Researcher: The target is the bacterial flagellar protein FlbD: MITVTRLTGQPFAINPDLIERIECTPDTILVLMDGTRYLVAETMPDVVAMVQEYRAGVISRALQPAEQPPAARPELRPVVPLPTRPQGE

The starting minibinder is: PSRRERIREWKRRAEEYVEEYLRDPSLGVELADALIQEAVNIGIPSSRVIRAAVEAFNPSLSPRERRRKLRRFRRELRRQ

Here is the predicted structure of the unmutated complex.
């Protein structure tokens, strides 16, 4: 999910995997796969960057060893100490 | 329905939203969000009418500011 903002200032979350394209006229419009359209306050480059960070995060977690997630963990026990955990973000 | 018919219906709903807003200005943000979403759904691309709606449906406006902003919003509606 990424969080975007209505022109009134109200935030909402959207699944970026459903975005077919982004239009700018000059306001940013997200066009979803089903034809739904959202007008958002963020610029097109900002939304593109948000989607890139979202997908990078998904890929990064898929490539991590299945020992411990960063925040909400499965029932894995942390290795103590864990200096080699992916903390070099 | 044709694009012109959809725009005509949207304009009619916009006037209903103005009436509801005048009855209860605290609903301004919700009404503006709904109206803008309906405009986007039918392909109204005019940034002018959308921004006029955001400005007019501000619940914090004084009564004088509200009248002025609603006049501008209605002018932009007519241009659609």
């Amino acid at each position: 999910m990424i969080t975007v903002t209505r022109l009134t200032g109200q935030p909402f979350a959207i699944n970026p995997d459903l975005i077919e394209r982004i239009e700018c006229t000059p306001d940013t419009i997200l066009v979803l796969m089903d034809g739904t359209r959202y007008l958002v306050a963020e610029t097109m480059p900002d939304v593109v960057a948000m989607v890139q960070e979202y997908r990078a995060g998904v890929i990064s977690r898929a490539l991590q060893p299945a020992e411990q997630p960063p925040a909400a963990r499965p029932e894995l026990r942390p290795v103590v100490p864990l200096p080699t955990r992916p903390q070099g973000e | 329905p044709s694009r012109r018919e959809r725009i005509r219906e949207w304009k009619r709903r916009a006037e209903e939203y103005v009436e509801e807003y005048l009855r209860d200005p605290s609903l301004g943000v919700e009404l503006a969000d709904a109206l803008i979403q309906e405009a986007v759904n039918i392909g109204i691309p005019s940034s002018r009418v959308i921004r006029a709606a955001v400005e007019a449906f501000n619940p914090s406006l004084s009564p004088r500011e509200r009248r002025r902003k609603l006049r501008r919003f209605r002018r932009e509606l007519r241009r659609q």

Modeller: Every structure and binding outcome here comes from computed predictions, and none is measured.

Researcher: In the first step, does mutating the binder with Asp33Glu/Leu35Phe/Gln37Thr/Arg51Glu favour binding or disfavour it?

Modeller: It strongly disfavours predicted binding, and no reliable pose emerges. In the starting binder's second helix, Asp33 lies against target Arg6 and hydrogen-bonds to target Thr8, Gln37 bonds to the backbone of target Arg37, and Leu35 has no steady contact. In the third helix, Arg51 forms a salt bridge with target Asp27, which glutamate would probably repel. Any of the four mutations could contribute.

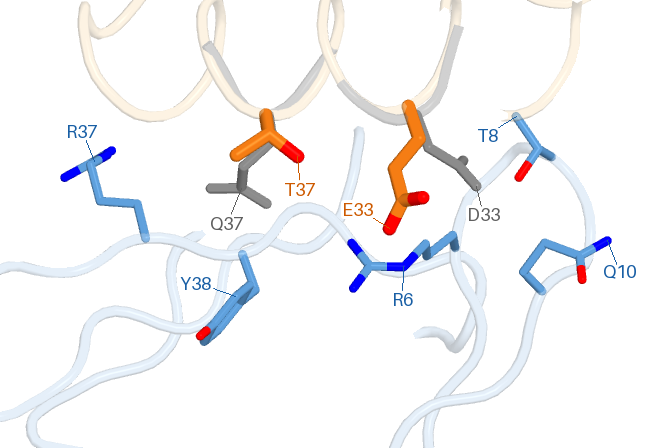
Asp33Glu/Gln37Thr laid onto the earlier pose near target Arg6, Thr8 and Arg37, with old side chains gray, new ones orange and target residues blue. In every panel, a dashed line is a polar contact in that particular model; the text goes by what most predictions agree on, which may be fewer bonds.

Researcher: Would you expect Asp33Leu/Val40Met to destabilise the starting complex?

Modeller: Yes, it is likely much less stable, with no convincing placement of the binder. Leucine cannot reproduce the aspartate's hydrogen bond to target Thr8. Binder Val40, in helix 2, rests against target Arg37 and Leu39, where a longer methionine may fit poorly. We keep the starting design.

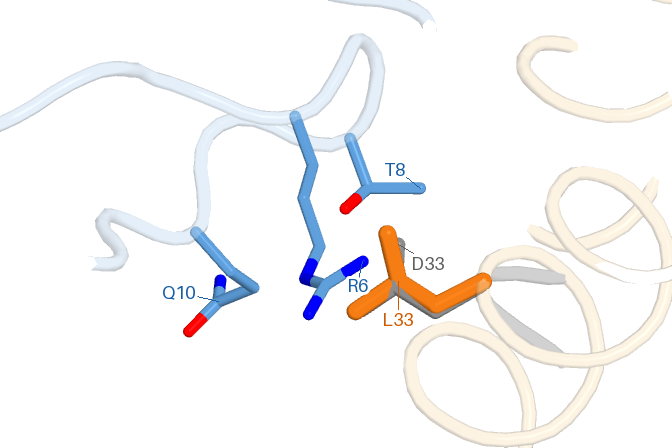
Asp33Leu laid onto the earlier pose, with target Arg6, Thr8 and Gln10.

Researcher: Should Gly43Tyr/Pro45Tyr be avoided?

Modeller: No, it boosts predicted binding and becomes the best design so far. In this binder loop, Gly43 has no steady contact and Pro45 only grazes target Thr25. Now Tyr43 lies against target Arg37, while Tyr45 covers target Thr25 and Ile29 and hydrogen-bonds to that same arginine. The rings seem to widen the interface enough to outweigh a lost hydrogen bond between binder Ser47 and target Asp27.

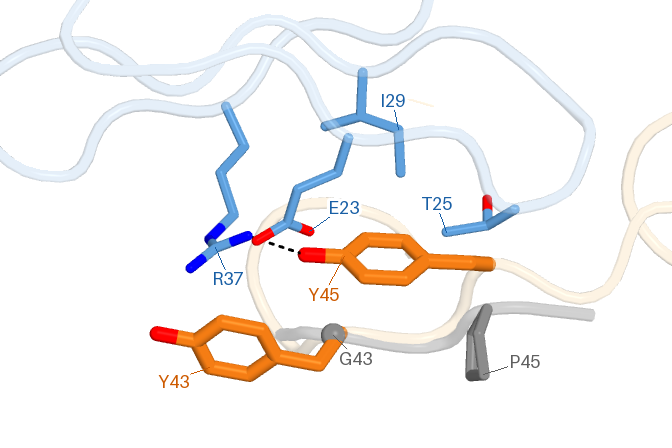
Gly43Tyr/Pro45Tyr with target Thr25, Ile29 and Arg37.

Researcher: With those tyrosines in place, does Val40Leu/Tyr45Asp/Arg51Glu/Arg67Lys cost us anything?

Modeller: Yes, much of the predicted binding is lost, and the pose is uncertain. The binder gives up the Tyr45 ring and the positive charge that pairs with target Asp27, gaining two acids that this patch may repel. Binder Arg67, in helix 4, has no steady contact to lose.

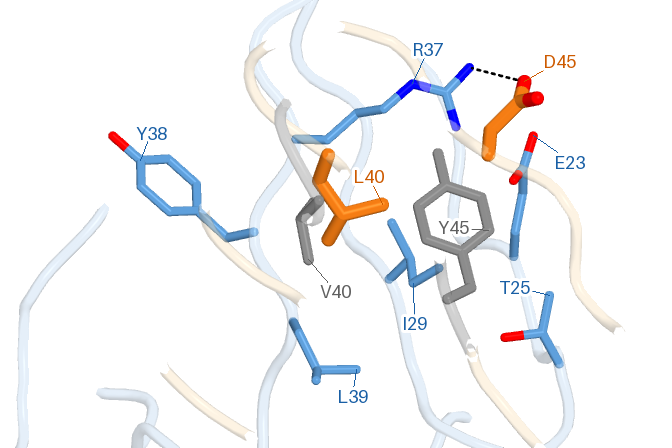
Val40Leu/Tyr45Asp with target Thr25, Ile29, Arg37 and Leu39.

Researcher: Does Val29Glu/Ile50Phe favour binding or disfavour it?

Modeller: It favours it in the prediction, so both mutations carry forward. In helix 2, binder residue 29 moves its contact from target Gln10 to Thr8. In helix 3, Phe50 meets target Leu39 as isoleucine does, perhaps filling that hydrophobic space better. Binder Ile36 also gains contact with target Leu7, and binder Ser47 touches target Pro26 and regains its bond to Asp27. Neither mutation can take the credit alone.

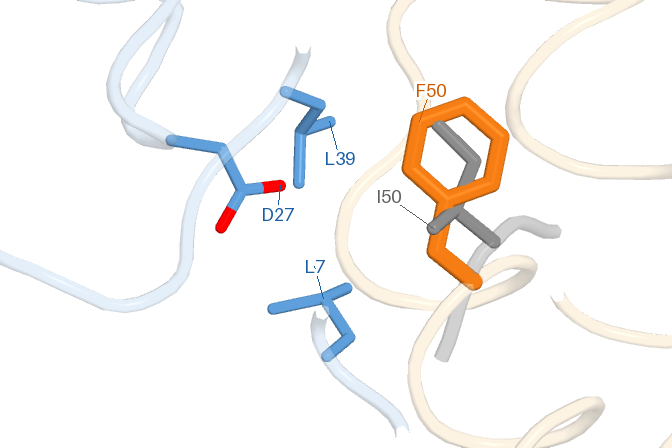
Ile50Phe with target Leu7, Asp27 and Leu39.

Researcher: Would you expect Asp33Gln/Gln37Met/Tyr43Asp/Ser47Leu to destabilise the complex?

Modeller: Yes, severe destabilisation is predicted, without a dependable pose. This step replaces three binder residues that hydrogen-bond to target Thr8, Arg37 and Asp27, and removes a loop ring. An aspartate might be expected to attract target Arg37, but it does not rescue this combination.

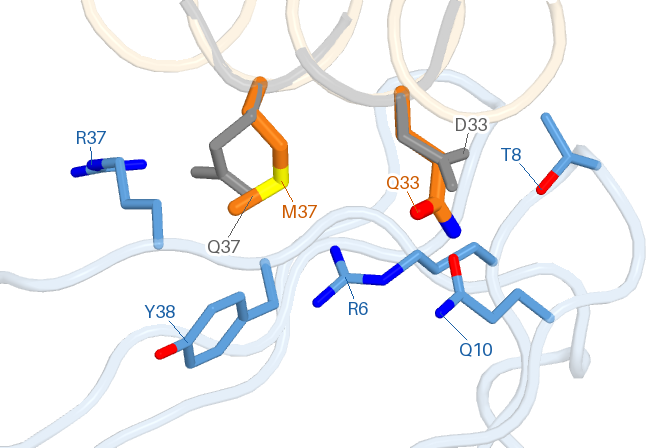
Asp33Gln/Gln37Met laid onto the earlier pose, with target Arg6, Thr8, Arg37 and Tyr38.

Researcher: Should Asn58Lys/Pro63Lys be avoided?

Modeller: Not necessarily; it is predicted to be about neutral. Neither binder position, 58 in a loop or 63 in helix 4, steadily touches the target before or after. Binder Glu29 gains a hydrogen bond to target Gln10, while binder Arg51 loses contact with target Leu7. The pair is not kept.

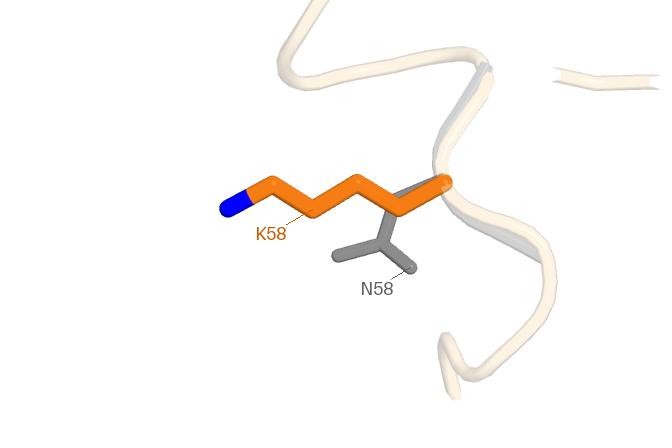
Asn58Lys, with no target residue near enough to draw.

Researcher: Does Asn41Tyr/Ser47Lys cost us anything in binding?

Modeller: Yes, the computed loss is large, and the binder has no settled position. Its Ser47, in helix 3, sits against target Pro26 and bonds to Asp27. Lysine complements that acid in charge but may be too long. Binder Asn41, in helix 2, only brushes target Arg37, and a tyrosine there could also crowd the interface.

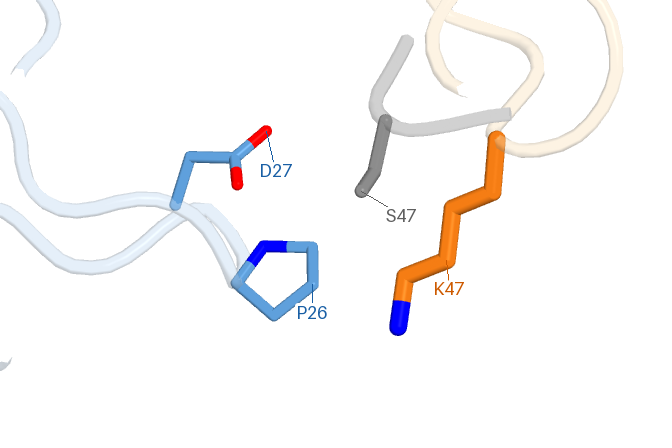
Ser47Lys laid onto the earlier pose, with target Pro26 and Asp27.

Researcher: Is Glu29Asp/Asp33Gly favourable or unfavourable for binding?

Modeller: Very unfavourable in the prediction, which offers no trustworthy pose. Both binder positions contact target Thr8. Shortening one side chain and deleting the other probably loosens that patch, and glycine's flexibility may also weaken helix 2.

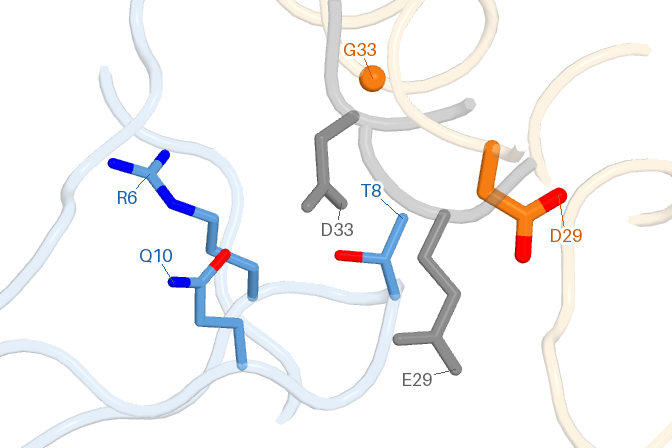
Glu29Asp/Asp33Gly with target Arg6, Thr8 and Gln10.

Researcher: Would Glu29Asn/Val40Leu/Tyr43Lys/Val54Tyr destabilise the complex?

Modeller: Yes, likely by a lot, and the pose shifts. Binder Lys43 loses the tyrosine's contact with target Arg37, plausibly through charge repulsion. In helix 3, Val54 rests on target Leu7 and Thr8, whereas the bulkier tyrosine meets Arg6 and Thr8. Binder Asp33 trades its bond to target Thr8 for a salt bridge with Arg6, and binder Leu40 reaches target Ile29. The new contacts apparently do not make up for the old arrangement.

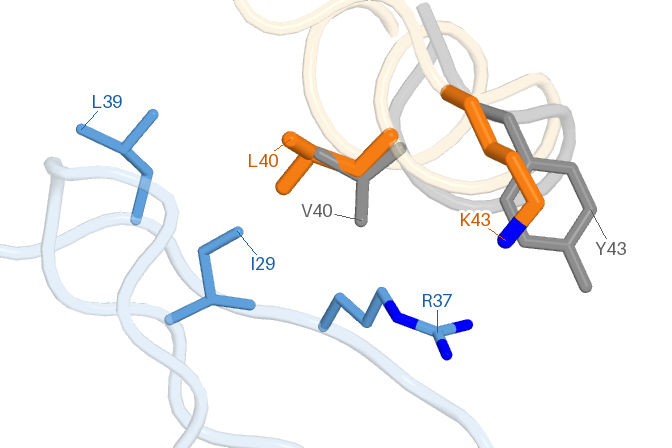
Val40Leu/Tyr43Lys with target Ile29, Arg37 and Leu39, the old binder laid onto the new pose.

Researcher: Should we avoid Ile36Leu/Ser47Met?

Modeller: Yes, predicted binding drops sharply, leaving the pose unresolved. Binder Ile36, in helix 2, fits against target Leu7 and Leu39, and leucine's different branching may spoil that fit. Methionine adds bulk and removes the serine hydroxyl that bonds to target Asp27. This step cannot separate the two effects.

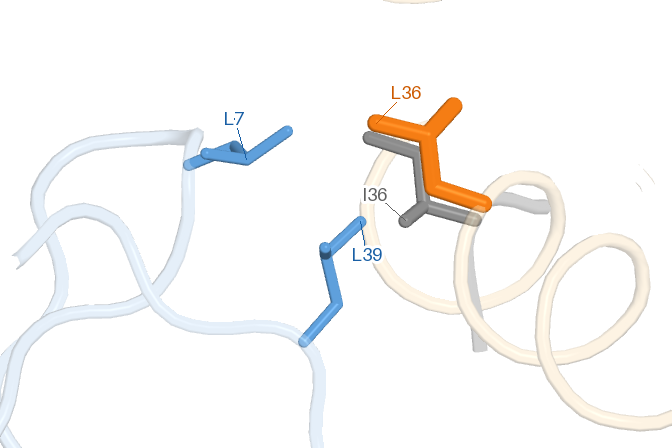
Ile36Leu with target Leu7 and Leu39.

Researcher: Is there any cost to Ile36Ala/Arg51Gln?

Modeller: Yes, a large loss of modelled binding. Binder Ala36 scarcely reaches target Leu7 and Leu39, while Gln51 loses both the salt bridge to target Asp27 and the contact with Leu7. Binder Asp33 and Gln37 gain hydrogen bonds to the target's backbone, but these seem a poor substitute.

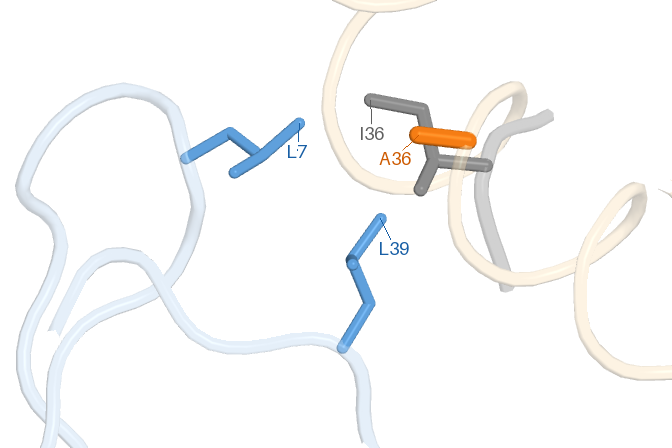
Ile36Ala with target Leu7 and Leu39.

Researcher: Does Tyr43Phe/Arg51Gln favour binding or disfavour it?

Modeller: It is predicted to disfavour it. Binder Phe43 still lies against target Arg37, but Gln51 again has no steady contact, making the lost salt bridge the likelier cause. The drop is milder than with Ile36Ala/Arg51Gln, which suggests that the bulk of Ile36 matters too.

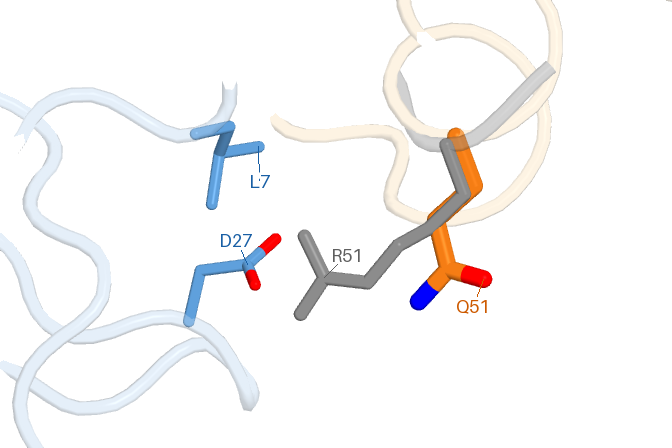
Arg51Gln with target Leu7 and Asp27.

Researcher: Would you expect Leu22Met/Glu29Asn/Phe50Tyr/Asn58Lys to destabilise the complex?

Modeller: Yes, it is expected to be far less stable. Binder Asn29 and Tyr50 still touch target Thr8 and Leu39 respectively, Met22 in helix 1 has no steady contact, and Lys58 just grazes target Leu7. However, binder Ser47 loses hold of target Pro26 and Asp27. The added hydroxyl at position 50 may suit its hydrophobic surroundings poorly, though that mutation is not isolated.

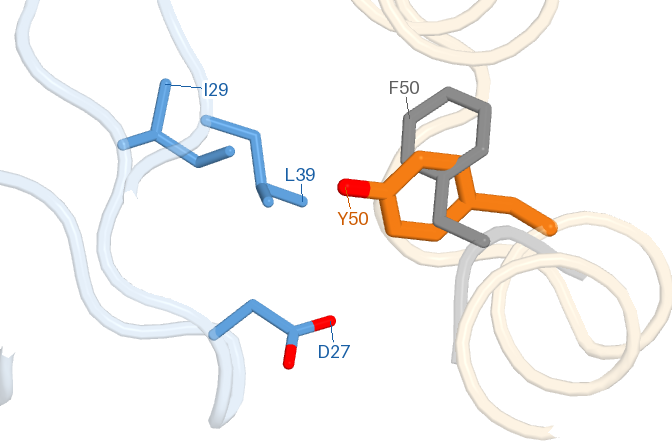
Phe50Tyr with target Asp27, Ile29 and Leu39, the old binder laid onto the new pose.

Researcher: Should Val40Leu/Tyr43Gly be avoided?

Modeller: Yes, computed binding drops. Binder Leu40 adds a contact with target Tyr38, but glycine leaves nothing to replace the ring against target Arg37. Binder Ile36 and Arg51 also lose target Leu7, and binder Tyr45 moves its packing from target Thr25 to Arg37, suggesting a disturbance across the interface.

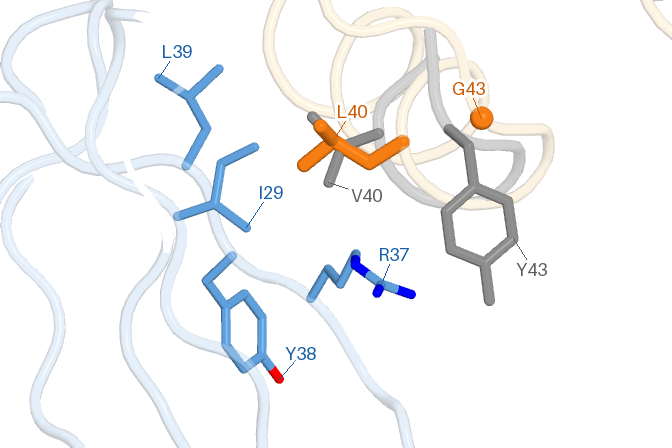
Val40Leu/Tyr43Gly with target Arg37, Tyr38 and Leu39.

Researcher: Does Asp33Ser/Tyr43Gln/Tyr45His/Val54Phe cost us anything?

Modeller: Yes, predicted binding falls steeply, with no credible pose. Both loop tyrosines become smaller polar residues, probably covering less of target Ile29 and Arg37. Around target Thr8, binder residue 33 shrinks while residue 54 grows, so two patches may suffer at once.

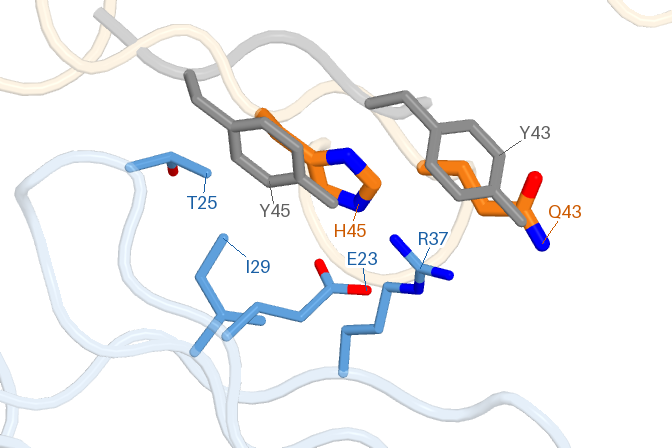
Tyr43Gln/Tyr45His with target Thr25, Ile29 and Arg37.

Researcher: Does Gln37Met/Tyr45Phe work for binding or against it?

Modeller: Strongly against it, according to the prediction, and the binder cannot be placed with confidence. Both mutations roughly preserve size but remove groups that hydrogen-bond to target Arg37: the glutamine amide and the tyrosine hydroxyl. Hydrophobic bulk alone seems insufficient here.

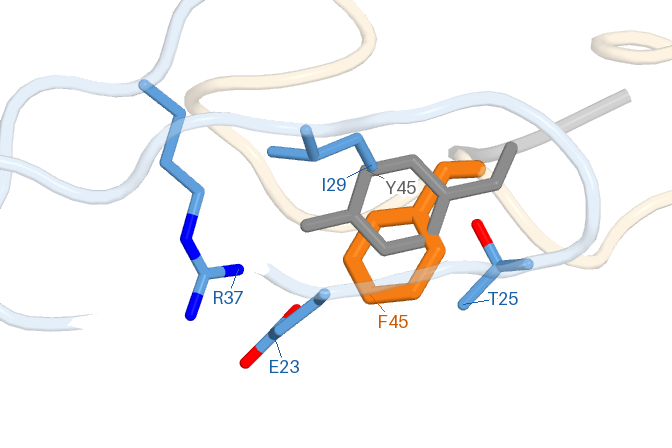
Tyr45Phe with target Thr25, Ile29 and Arg37.

Researcher: Would you expect Ile7Val/Ile42Ala/Asn58Lys/Ser60Lys to destabilise the complex?

Modeller: No, the complex is predicted to be stabilised, and all four mutations are kept. Binder positions 7 in helix 1, 42 in helix 2, and 58 and 60 in a loop have no steady target contact before or after. Binder Gln37 even loses its packing against target Tyr38, so the contacts do not explain the gain.

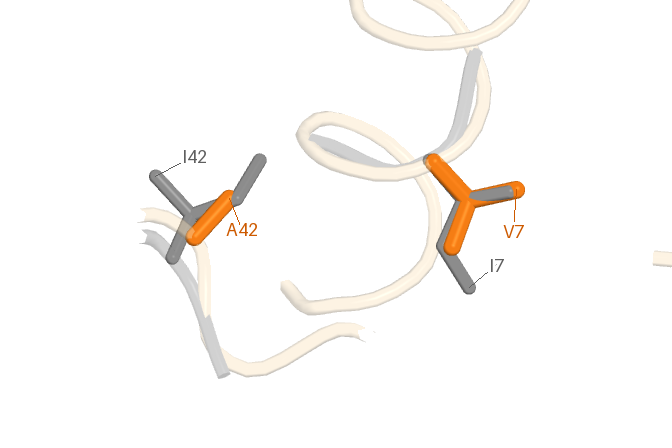
Ile7Val/Ile42Ala, with no target residue near enough to draw.

Researcher: Which design is best overall?

Modeller: The one combining Gly43Tyr/Pro45Tyr, Val29Glu/Ile50Phe and Ile7Val/Ile42Ala/Asn58Lys/Ser60Lys. Its predicted binding is far better than the starting design's, and its interface is modelled with confidence. Its sequence is: PSRRERVREWKRRAEEYVEEYLRDPSLGEELADALIQEAVNAYIYSSRVFRAAVEAFKPKLSPRERRRKLRRFRRELRRQ

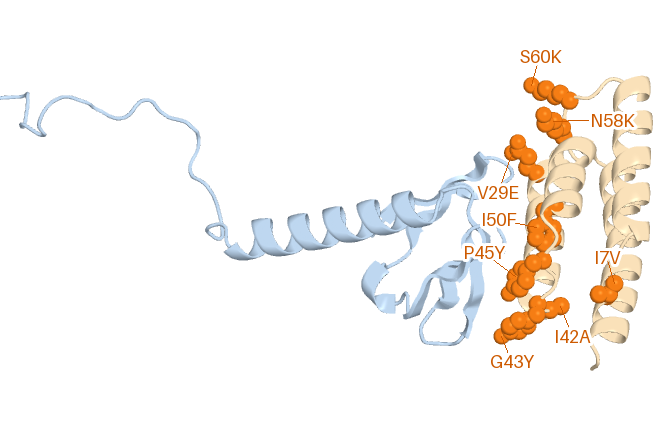
The whole final complex, with the target pale blue, the binder pale orange and side chains that differ from the start as orange spheres.

Researcher: What does this target want from a binder?

Modeller: The predictions favour a hydrophobic centre, with binder Ile36, Val40, Phe50 and Val54 covering target Leu7 and Leu39. Around it they favour well-matched polar groups: Glu29 and Asp33 bonding to target Gln10 and Thr8, Gln37 to the backbone of target Arg37, and a small Ser47 and positive Arg51 to target Asp27. In the binder's loop, tyrosines at 43 and 45 offer rings to target Thr25, Ile29 and Arg37, plus a hydroxyl for that arginine.

Because the mutations come in groups, each position's preference is an inference. On that basis, the predictions argue against replacing binder Asp33, Gln37 or either loop tyrosine, enlarging Val40, Ser47 or Val54, shrinking or reshaping Ile36, adding a hydroxyl to Phe50, and removing the positive charge of Arg51.